The chemical problem at this site on surfactant protein B from Strongyloidea is to complement a largely helical surface on which nonpolar side chains lie among charged and polar ones. The binder is a nanobody (VHH). All structures and outcomes here are model predictions, so experiments might show something different.

Target sequence: MFAFTAFVILIAAADKVPRDHLDGPYCHMCEVIMNNVRGDFNYDFSNVSPSQLLAKIFYECDQNLAGPANMRCHQIAKDNLMLIYSDLQAGKGAYFICQQLSLC

Starting nanobody: QWQLVESGGGLVQAGGSLRLSCTASGFTVSDAVMGWYRQTAGNEREWVAFIFPGGRTHYADSVKGRFTISRDNAKNTVYLQMNSLKPEDTAVYYCAALTRERRRASWGQGTPVTVSS

Co-folded model of the target and the binder:
Amino acid sequence: MFAFTAFVILIAAADKVPRDHLDGPYCHMCEVIMNNVRGDFNYDFSNVSPSQLLAKIFYECDQNLAGPANMRCHQIAKDNLMLIYSDLQAGKGAYFICQQLSLC
Amino acid sequence: QWQLVESGGGLVQAGGSLRLSCTASGFTVSDAVMGWYRQTAGNEREWVAFIFPGGRTHYADSVKGRFTISRDNAKNTVYLQMNSLKPEDTAVYYCAALTRERRRASWGQGTPVTVSS
């Protein structure tokens, strides 16, 4: 059984936090993937479905990662789709989302 | 504390119907993003359906047109009506919740569904 959990971080301050204080080893890659996803949808998620979002995240995982890291990328996306979709629909940035995933 | 309790799973023949229930305590379902996930034996958990506070719904392609997510706010309960069931729908079904205050998804214990041919 996998916990579908992300720690809540206050949003306004998170965008201003120095990266090298809170970032884990996967933070940069998470941001790359989230920014590519955001850019591919022109920063507008009002007409994007969760299925479309998941497919795009899988594509970005596949383009940027291989082996076990790619498998983890797919698993994180599947387990946290509800959170990622909600944050993107609310206009949250890549660093905020990656903090919510505990990768930053 | 938050709790989610799933119920309504069981054994059903292909083509049949089943309704799953998820009763929440500790938060109000209409203020949260609520959803259903499922996990088949030996496989990863996959999303099935979401319902948002304003009532907007989303479905995975594999269930669209057959499954319906809904909620009863008076009972603080979310439902998954599953029609035209197929053997590939066999899984343990999990309710999930994401509240705006905690920004944390929580899971129920799951309710097993078996669809026999």

Numbering is sequential along each chain and follows no antibody scheme. Initially, binder Val33, Phe50, Ala96 and Leu98 surround target Met82, while binder Trp47, Phe50, Phe52 and His58 cover a patch including target Pro50, Leu81 and Tyr85. Binder Glu44 and Arg103 form salt bridges with target Lys78 and Asp87, respectively. Each trial modifies the incumbent, the best nanobody so far.

## Trial 1: p.Arg56Gly

This change removes a CDR2 side chain that grazes target Tyr85 and Gln89. The variant is predicted to be about as able to bind, and the starting design remains the incumbent. Glycine makes no lasting contact, suggesting that the arginine contributes little in this background.

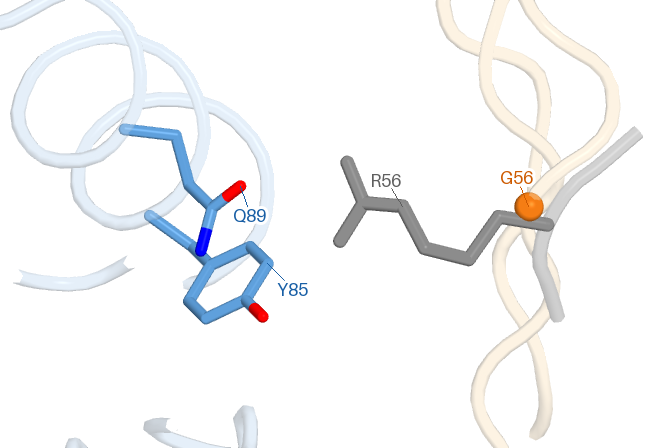
The p.Arg56Gly change beside target Tyr85 and Gln89, with the old side chain gray, the new residue orange and target residues blue. In every panel, a dashed line is a polar contact in that particular model; the description keeps to bonds found in a majority of the models.

## Trial 2: p.Gly54Ser

Serine replaces a CDR2 glycine that has no stable target contact. With the incumbent as the baseline, predicted affinity stays about level, and the change is not retained. Ser54 also stays clear of the target; binder Phe52 gains contact with target Ser86, without evident benefit.

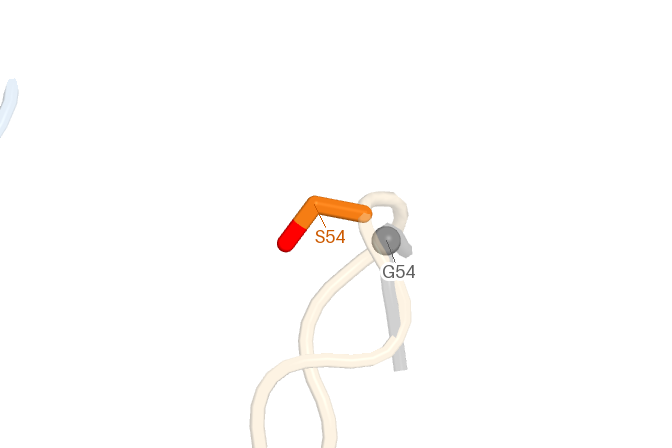
The p.Gly54Ser change, with no target residue near enough to draw.

## Trial 3: p.Phe52Ile/p.Arg104Ser

Phe52 in CDR2 rests on target Tyr85, whereas Arg104 in CDR3 has no regular partner. For this double variant, computed binding strength shrinks sharply. No reliable binding arrangement emerges. Losing the aromatic ring is a plausible cause, but the two changes cannot be separated.

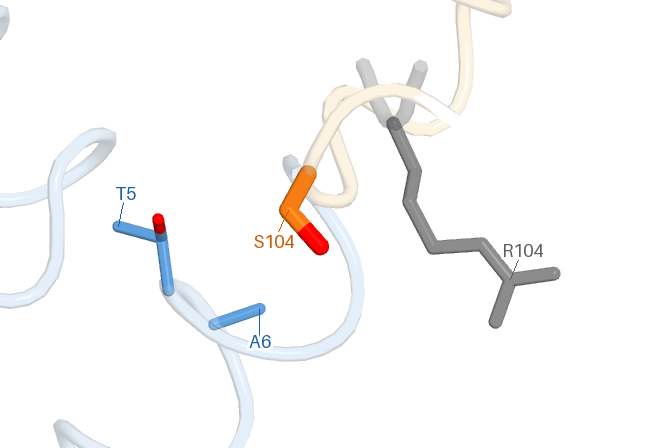
The p.Arg104Ser change, with target Thr5 and Ala6.

## Trial 4: p.Phe50Ser/p.Arg104Tyr

Binder Phe50 in CDR2 lies against target Pro50, Leu81 and Met82; it becomes serine while the unengaged Arg104 becomes tyrosine. The pair severely impairs predicted binding. The nanobody cannot be placed with confidence, possibly because serine leaves a nonpolar patch uncovered, although the tyrosine may contribute.

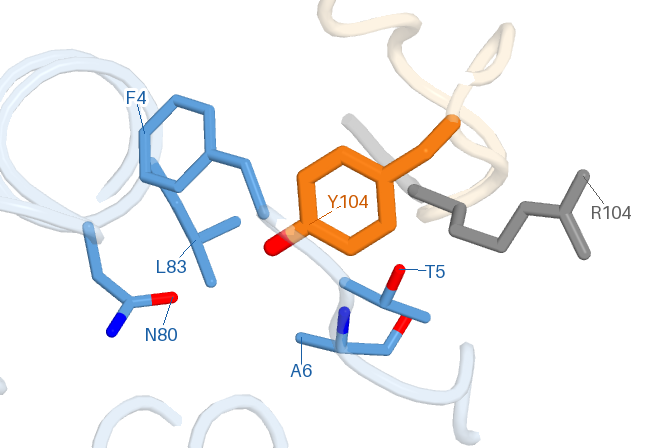
The p.Arg104Tyr change, overlaid on the earlier pose, with target Phe4, Thr5, Ala6, Asn80 and Leu83.

## Trial 5: p.Ala105Trp

Tryptophan replaces a CDR3 alanine that just reaches target Met82. In the model, this renders the binder far less sticky toward the target. No dependable pose results, so crowding by the large, rigid indole is only an inference.

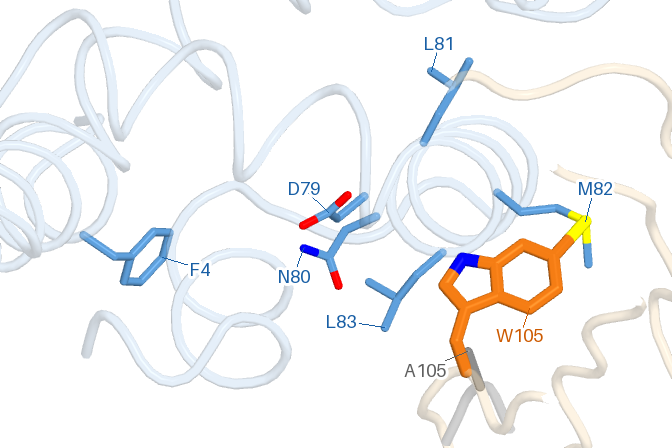
The p.Ala105Trp change, with target Phe4 and Asp79 through Leu83.

## Trial 6: p.Gly54Asp

This change puts a carboxylate in CDR2, where Gly54 has no steady partner. The variant is predicted to bind better and becomes the incumbent. Asp54 has no steady partner either, so contacts do not explain the gain. Since serine is neutral here, a longer-range effect of charge is possible.

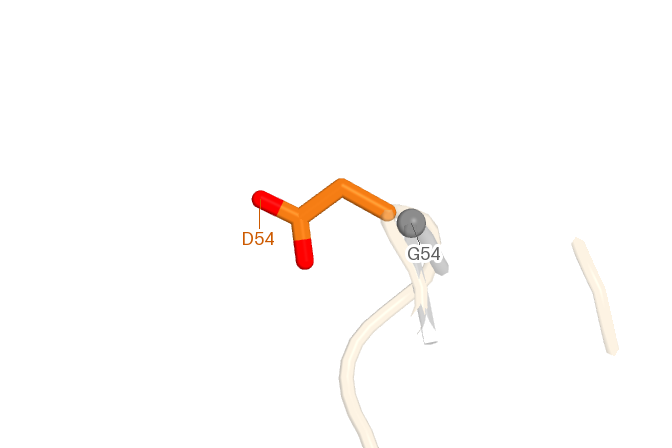
The p.Gly54Asp change, with no target residue within drawing distance.

## Trial 7: p.His58Phe/p.Ala96Pro

His58 in CDR2 meets target Pro50 and Tyr85, hydrogen bonding to the latter, and Ala96 in CDR3 contacts target Met82. Relative to the incumbent, the pair raises predicted affinity, and both changes are carried forward. Phe58 keeps the packing without the hydrogen bond, while Pro96 still meets the methionine. Better nonpolar fit may be responsible, but neither change can be credited alone.

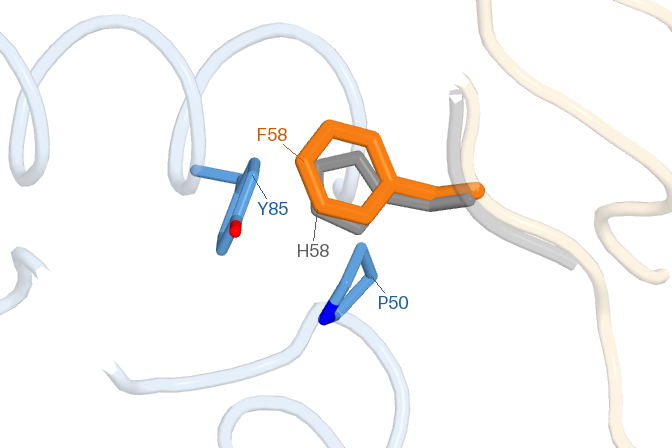
The p.His58Phe change, with target Pro50 and Tyr85.

## Trial 8: p.Arg56Phe

In the new incumbent, Arg56 of CDR2 hydrogen bonds to target Gln89. With phenylalanine there, modelled binding strength falls steeply, and no trustworthy pose remains. The lost bond may matter, but the earlier tolerance of glycine suggests that a bulky nonpolar ring is itself unwelcome.

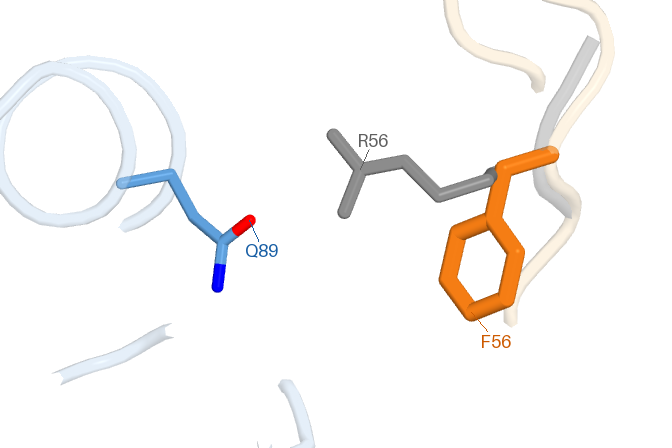
The p.Arg56Phe change, overlaid on the earlier pose, with target Gln89.

## Trial 9: p.Phe52His

Histidine replaces the CDR2 phenylalanine that now lies against target Tyr85 and Ser86. The change greatly impairs predicted binding. His52 merely brushes target Gln89, which implies that a smaller, more polar ring cannot sustain the packing despite being aromatic.

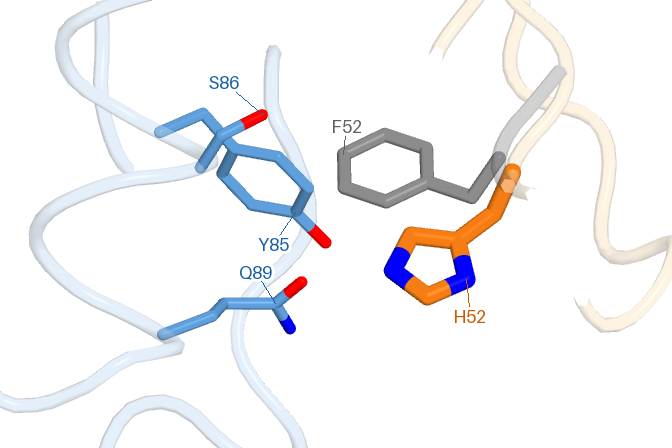
The p.Phe52His change, with target Tyr85, Ser86 and Gln89.

## Trial 10: p.Pro96Leu

Leucine replaces the CDR3 proline that contacts target Met82. The modelled binder becomes less sticky toward the target. Leu96 still meets the methionine, so the contacts give no clear explanation; proline's compactness or its constraint on the backbone may suit this position better.

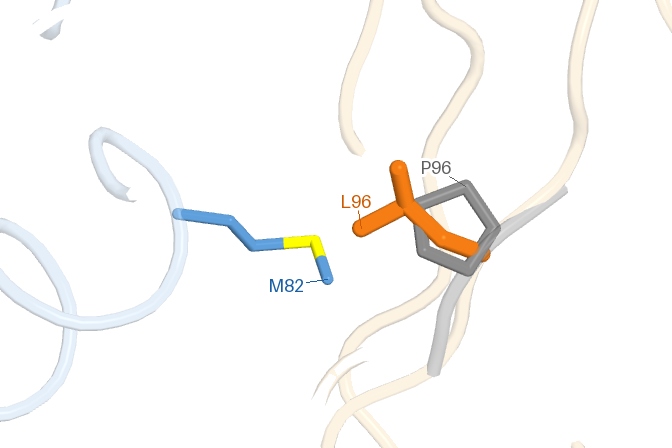
The p.Pro96Leu change, with target Met82.

## Trial 11: p.Val33Trp

Val33 in CDR1, another neighbour of target Met82, becomes tryptophan. The variant is expected to bind about equally well, and the incumbent stands. Trp33 reaches target Met82 and Ser86, but binder Phe52 loses its contact with that serine, so gain and loss may cancel.

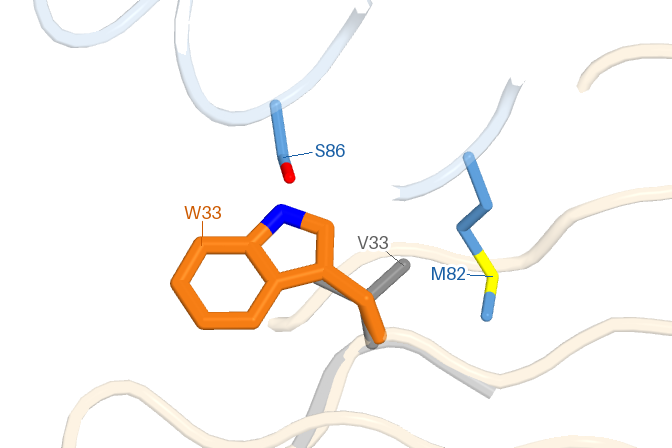
The p.Val33Trp change, with target Met82 and Ser86.

## Trial 12: p.Phe52Gln

A flexible amide replaces the CDR2 ring resting on target Tyr85 and Ser86. Against the incumbent, predicted affinity is far lower. Gln52 hydrogen bonds to target Gln89, binder Arg104 bonds to the backbone of target Gln100, and binder Phe50 trades target Leu81 for Tyr85. The new polar contacts apparently cannot repay the lost packing.

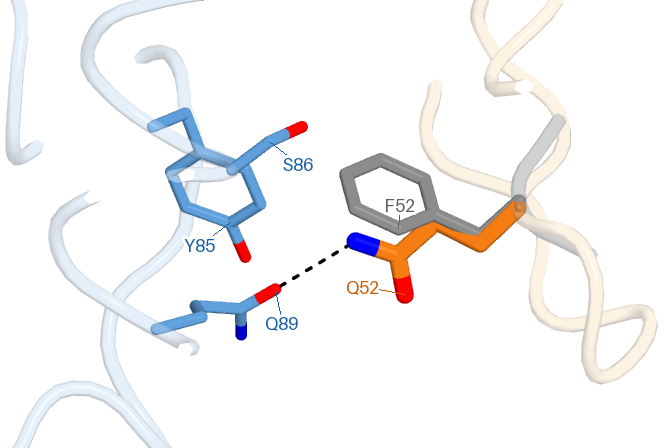
The p.Phe52Gln change, with target Tyr85, Ser86 and Gln89.

## Trial 13: p.Phe50Ile

Isoleucine replaces the CDR2 ring spanning target Pro50, Leu81 and Met82. Computed binding strength shrinks greatly. Ile50 keeps the proline and methionine but misses the leucine, and the pose shifts. Binder Tyr37 loses its hydrogen bond to the backbone of target Met82, binder Leu98 leaves that residue, and the salt bridge from binder Arg103 to target Asp87 breaks. The ring thus seems to position the wider interface.

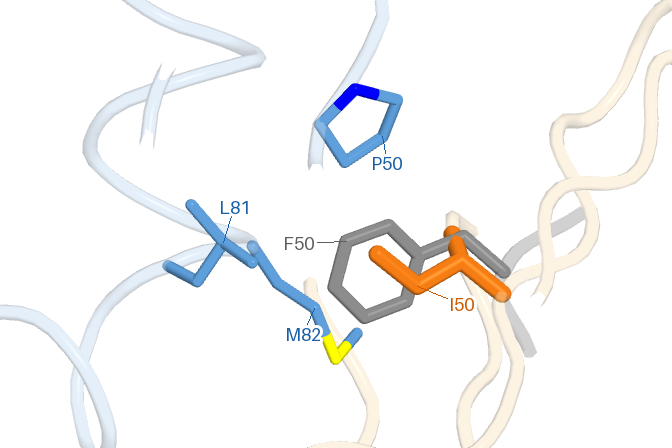
The p.Phe50Ile change, with target Pro50, Leu81 and Met82.

## Trial 14: p.Phe50Trp

The same binder phenylalanine, set against target Pro50, Leu81 and Met82, becomes tryptophan. This severely impairs predicted binding and leaves the pose uncertain. Together with the isoleucine result, it suggests a need for phenylalanine's particular size and shape.

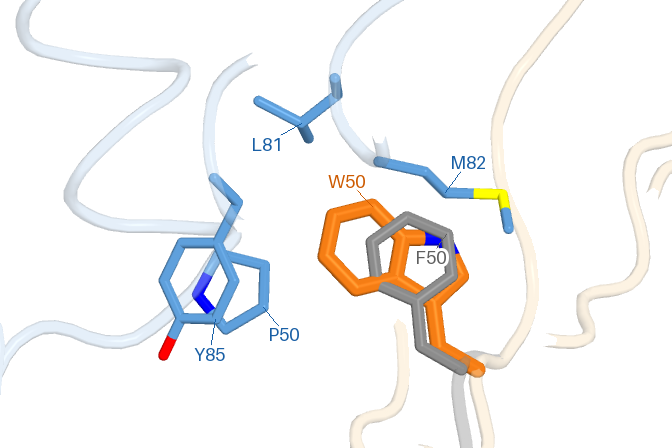
The p.Phe50Trp change, with target Pro50, Leu81, Met82 and Tyr85.

## Trial 15: p.Pro96Ser

Serine takes the place of the CDR3 proline adjoining target Met82. In the model, the binder is rendered less sticky. Ser96 scarcely reaches the methionine, consistent with a small polar side chain offering too little nonpolar surface.

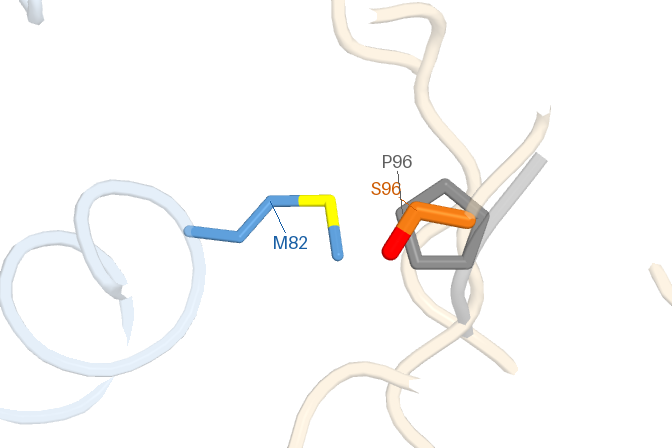
The p.Pro96Ser change, with target Met82.

## Trial 16: p.Ala97Asp

Aspartate replaces a CDR3 alanine in marginal contact with target Met82. The variant is predicted to be far less able to bind, and its placement is unreliable. A charge near this nonpolar cluster may be costly to strip of water, or may distort the loop.

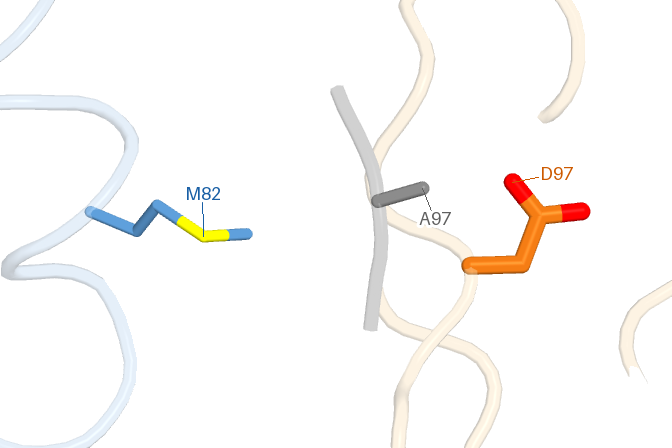
The p.Ala97Asp change, overlaid on the earlier pose, with target Met82.

## Trial 17: p.Ala105Leu

Ala105 in CDR3, which lightly touches target Met82, becomes leucine. With the incumbent as the baseline, predicted affinity rises, and the change is kept. Leu105 grazes target Asp79, Asn80 and Met82. Such light contacts explain little, but leucine may fill space that cannot accommodate tryptophan.

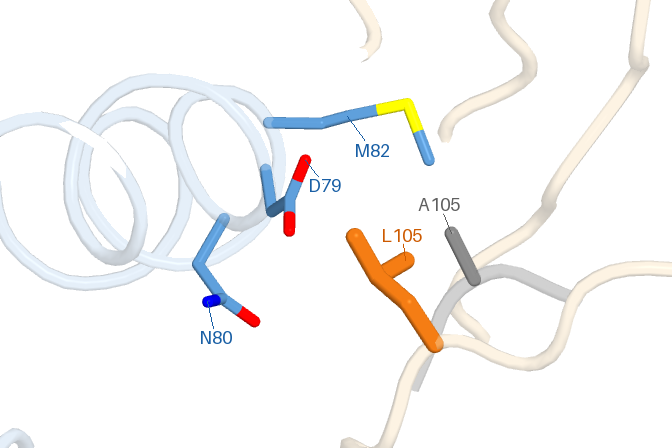
The p.Ala105Leu change, with target Asp79, Asn80 and Met82.

## Trial 18: p.Arg103Tyr

Arg103 in CDR3 forms a salt bridge with target Asp87, hydrogen bonds to Ser86 and lies against Gln100. For the tyrosine variant, computed binding strength declines. Tyr103 only skims target Leu83, and binder Glu44 loses contact with target Gln75. A neutral ring presumably cannot replace the charge and hydrogen bonding of the guanidinium group.

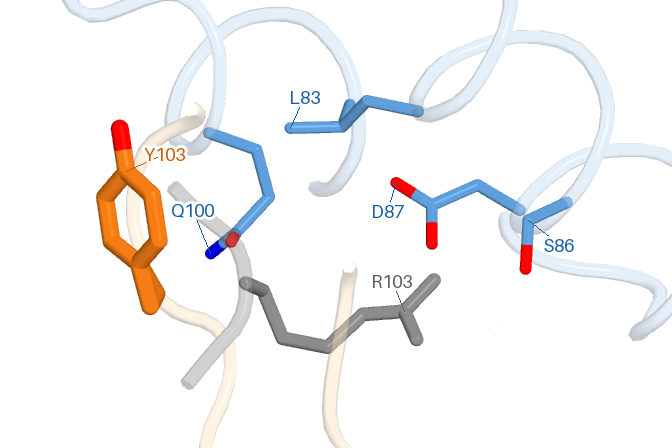
The p.Arg103Tyr change, with target Leu83, Ser86, Asp87 and Gln100.

## Trial 19: p.Gly35Ala/p.Arg104Tyr

Gly35 in CDR1 just touches target Met82, and Arg104 in CDR3 now hydrogen bonds to target Ser102. Together, the changes impair predicted binding and are not kept. Ala35 presses against the methionine, but Tyr104 finds no lasting partner. Binder Glu44, Phe52 and Arg103 also lose packing with target Gln75, Ser86 and Gln100, respectively. Crowding by the added methyl, the lost hydrogen bond, or both could be responsible.

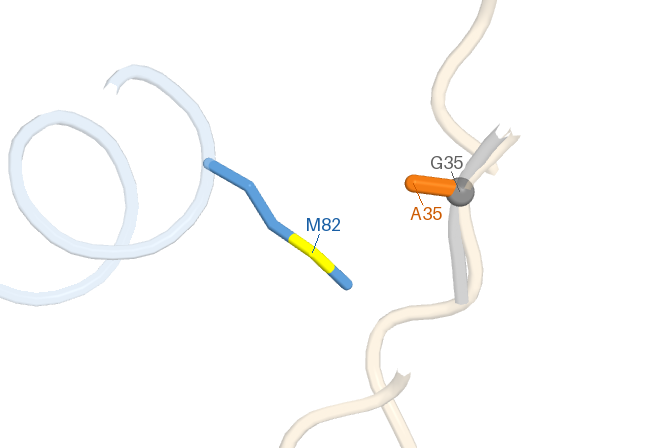
The p.Gly35Ala change, with target Met82.

## The resulting design

The best design overall carries p.Gly54Asp/p.His58Phe/p.Ala96Pro/p.Ala105Leu. It is predicted to bind far better than the starting nanobody, with a confidently modelled interface.

Final sequence: QWQLVESGGGLVQAGGSLRLSCTASGFTVSDAVMGWYRQTAGNEREWVAFIFPDGRTFYADSVKGRFTISRDNAKNTVYLQMNSLKPEDTAVYYCPALTRERRRLSWGQGTPVTVSS

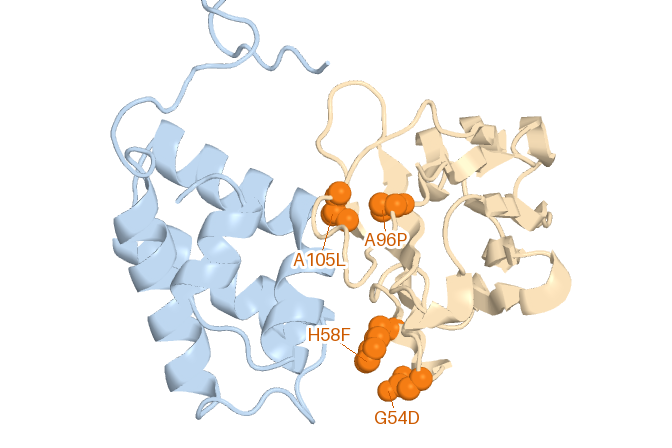
The final complex, with the target pale blue, the binder pale orange and side chains that differ from the start as orange spheres.

The predictions favor a fitted nonpolar enclosure for target Met82, built from binder Val33, Tyr37, Phe50, Pro96 and Leu98, with Tyr37 also hydrogen bonding to the target backbone. Beside it, binder Trp47, Phe50, Phe52 and Phe58 provide an aromatic surface for target Pro50, Leu81 and Tyr85. Among the binder residues tried, phenylalanine is preferred at positions 50 and 52, proline over leucine or serine at 96, and leucine at 105. Aspartate is favored at 54, for reasons the contacts do not reveal.

Around this core, the predictions favor polar partners. Binder Arg103 pairs with target Asp87, while binder Arg56 and Arg104 hydrogen bond to target Gln89 and Ser102. Binder Glu44 and Arg45 form salt bridges with target Lys78 and Asp79, although no trial tests them. The binder changes to avoid are polar replacements at 52 or 96, aspartate at 97, tryptophan at 50 or 105, and aromatic rings in place of Arg56 or Arg103.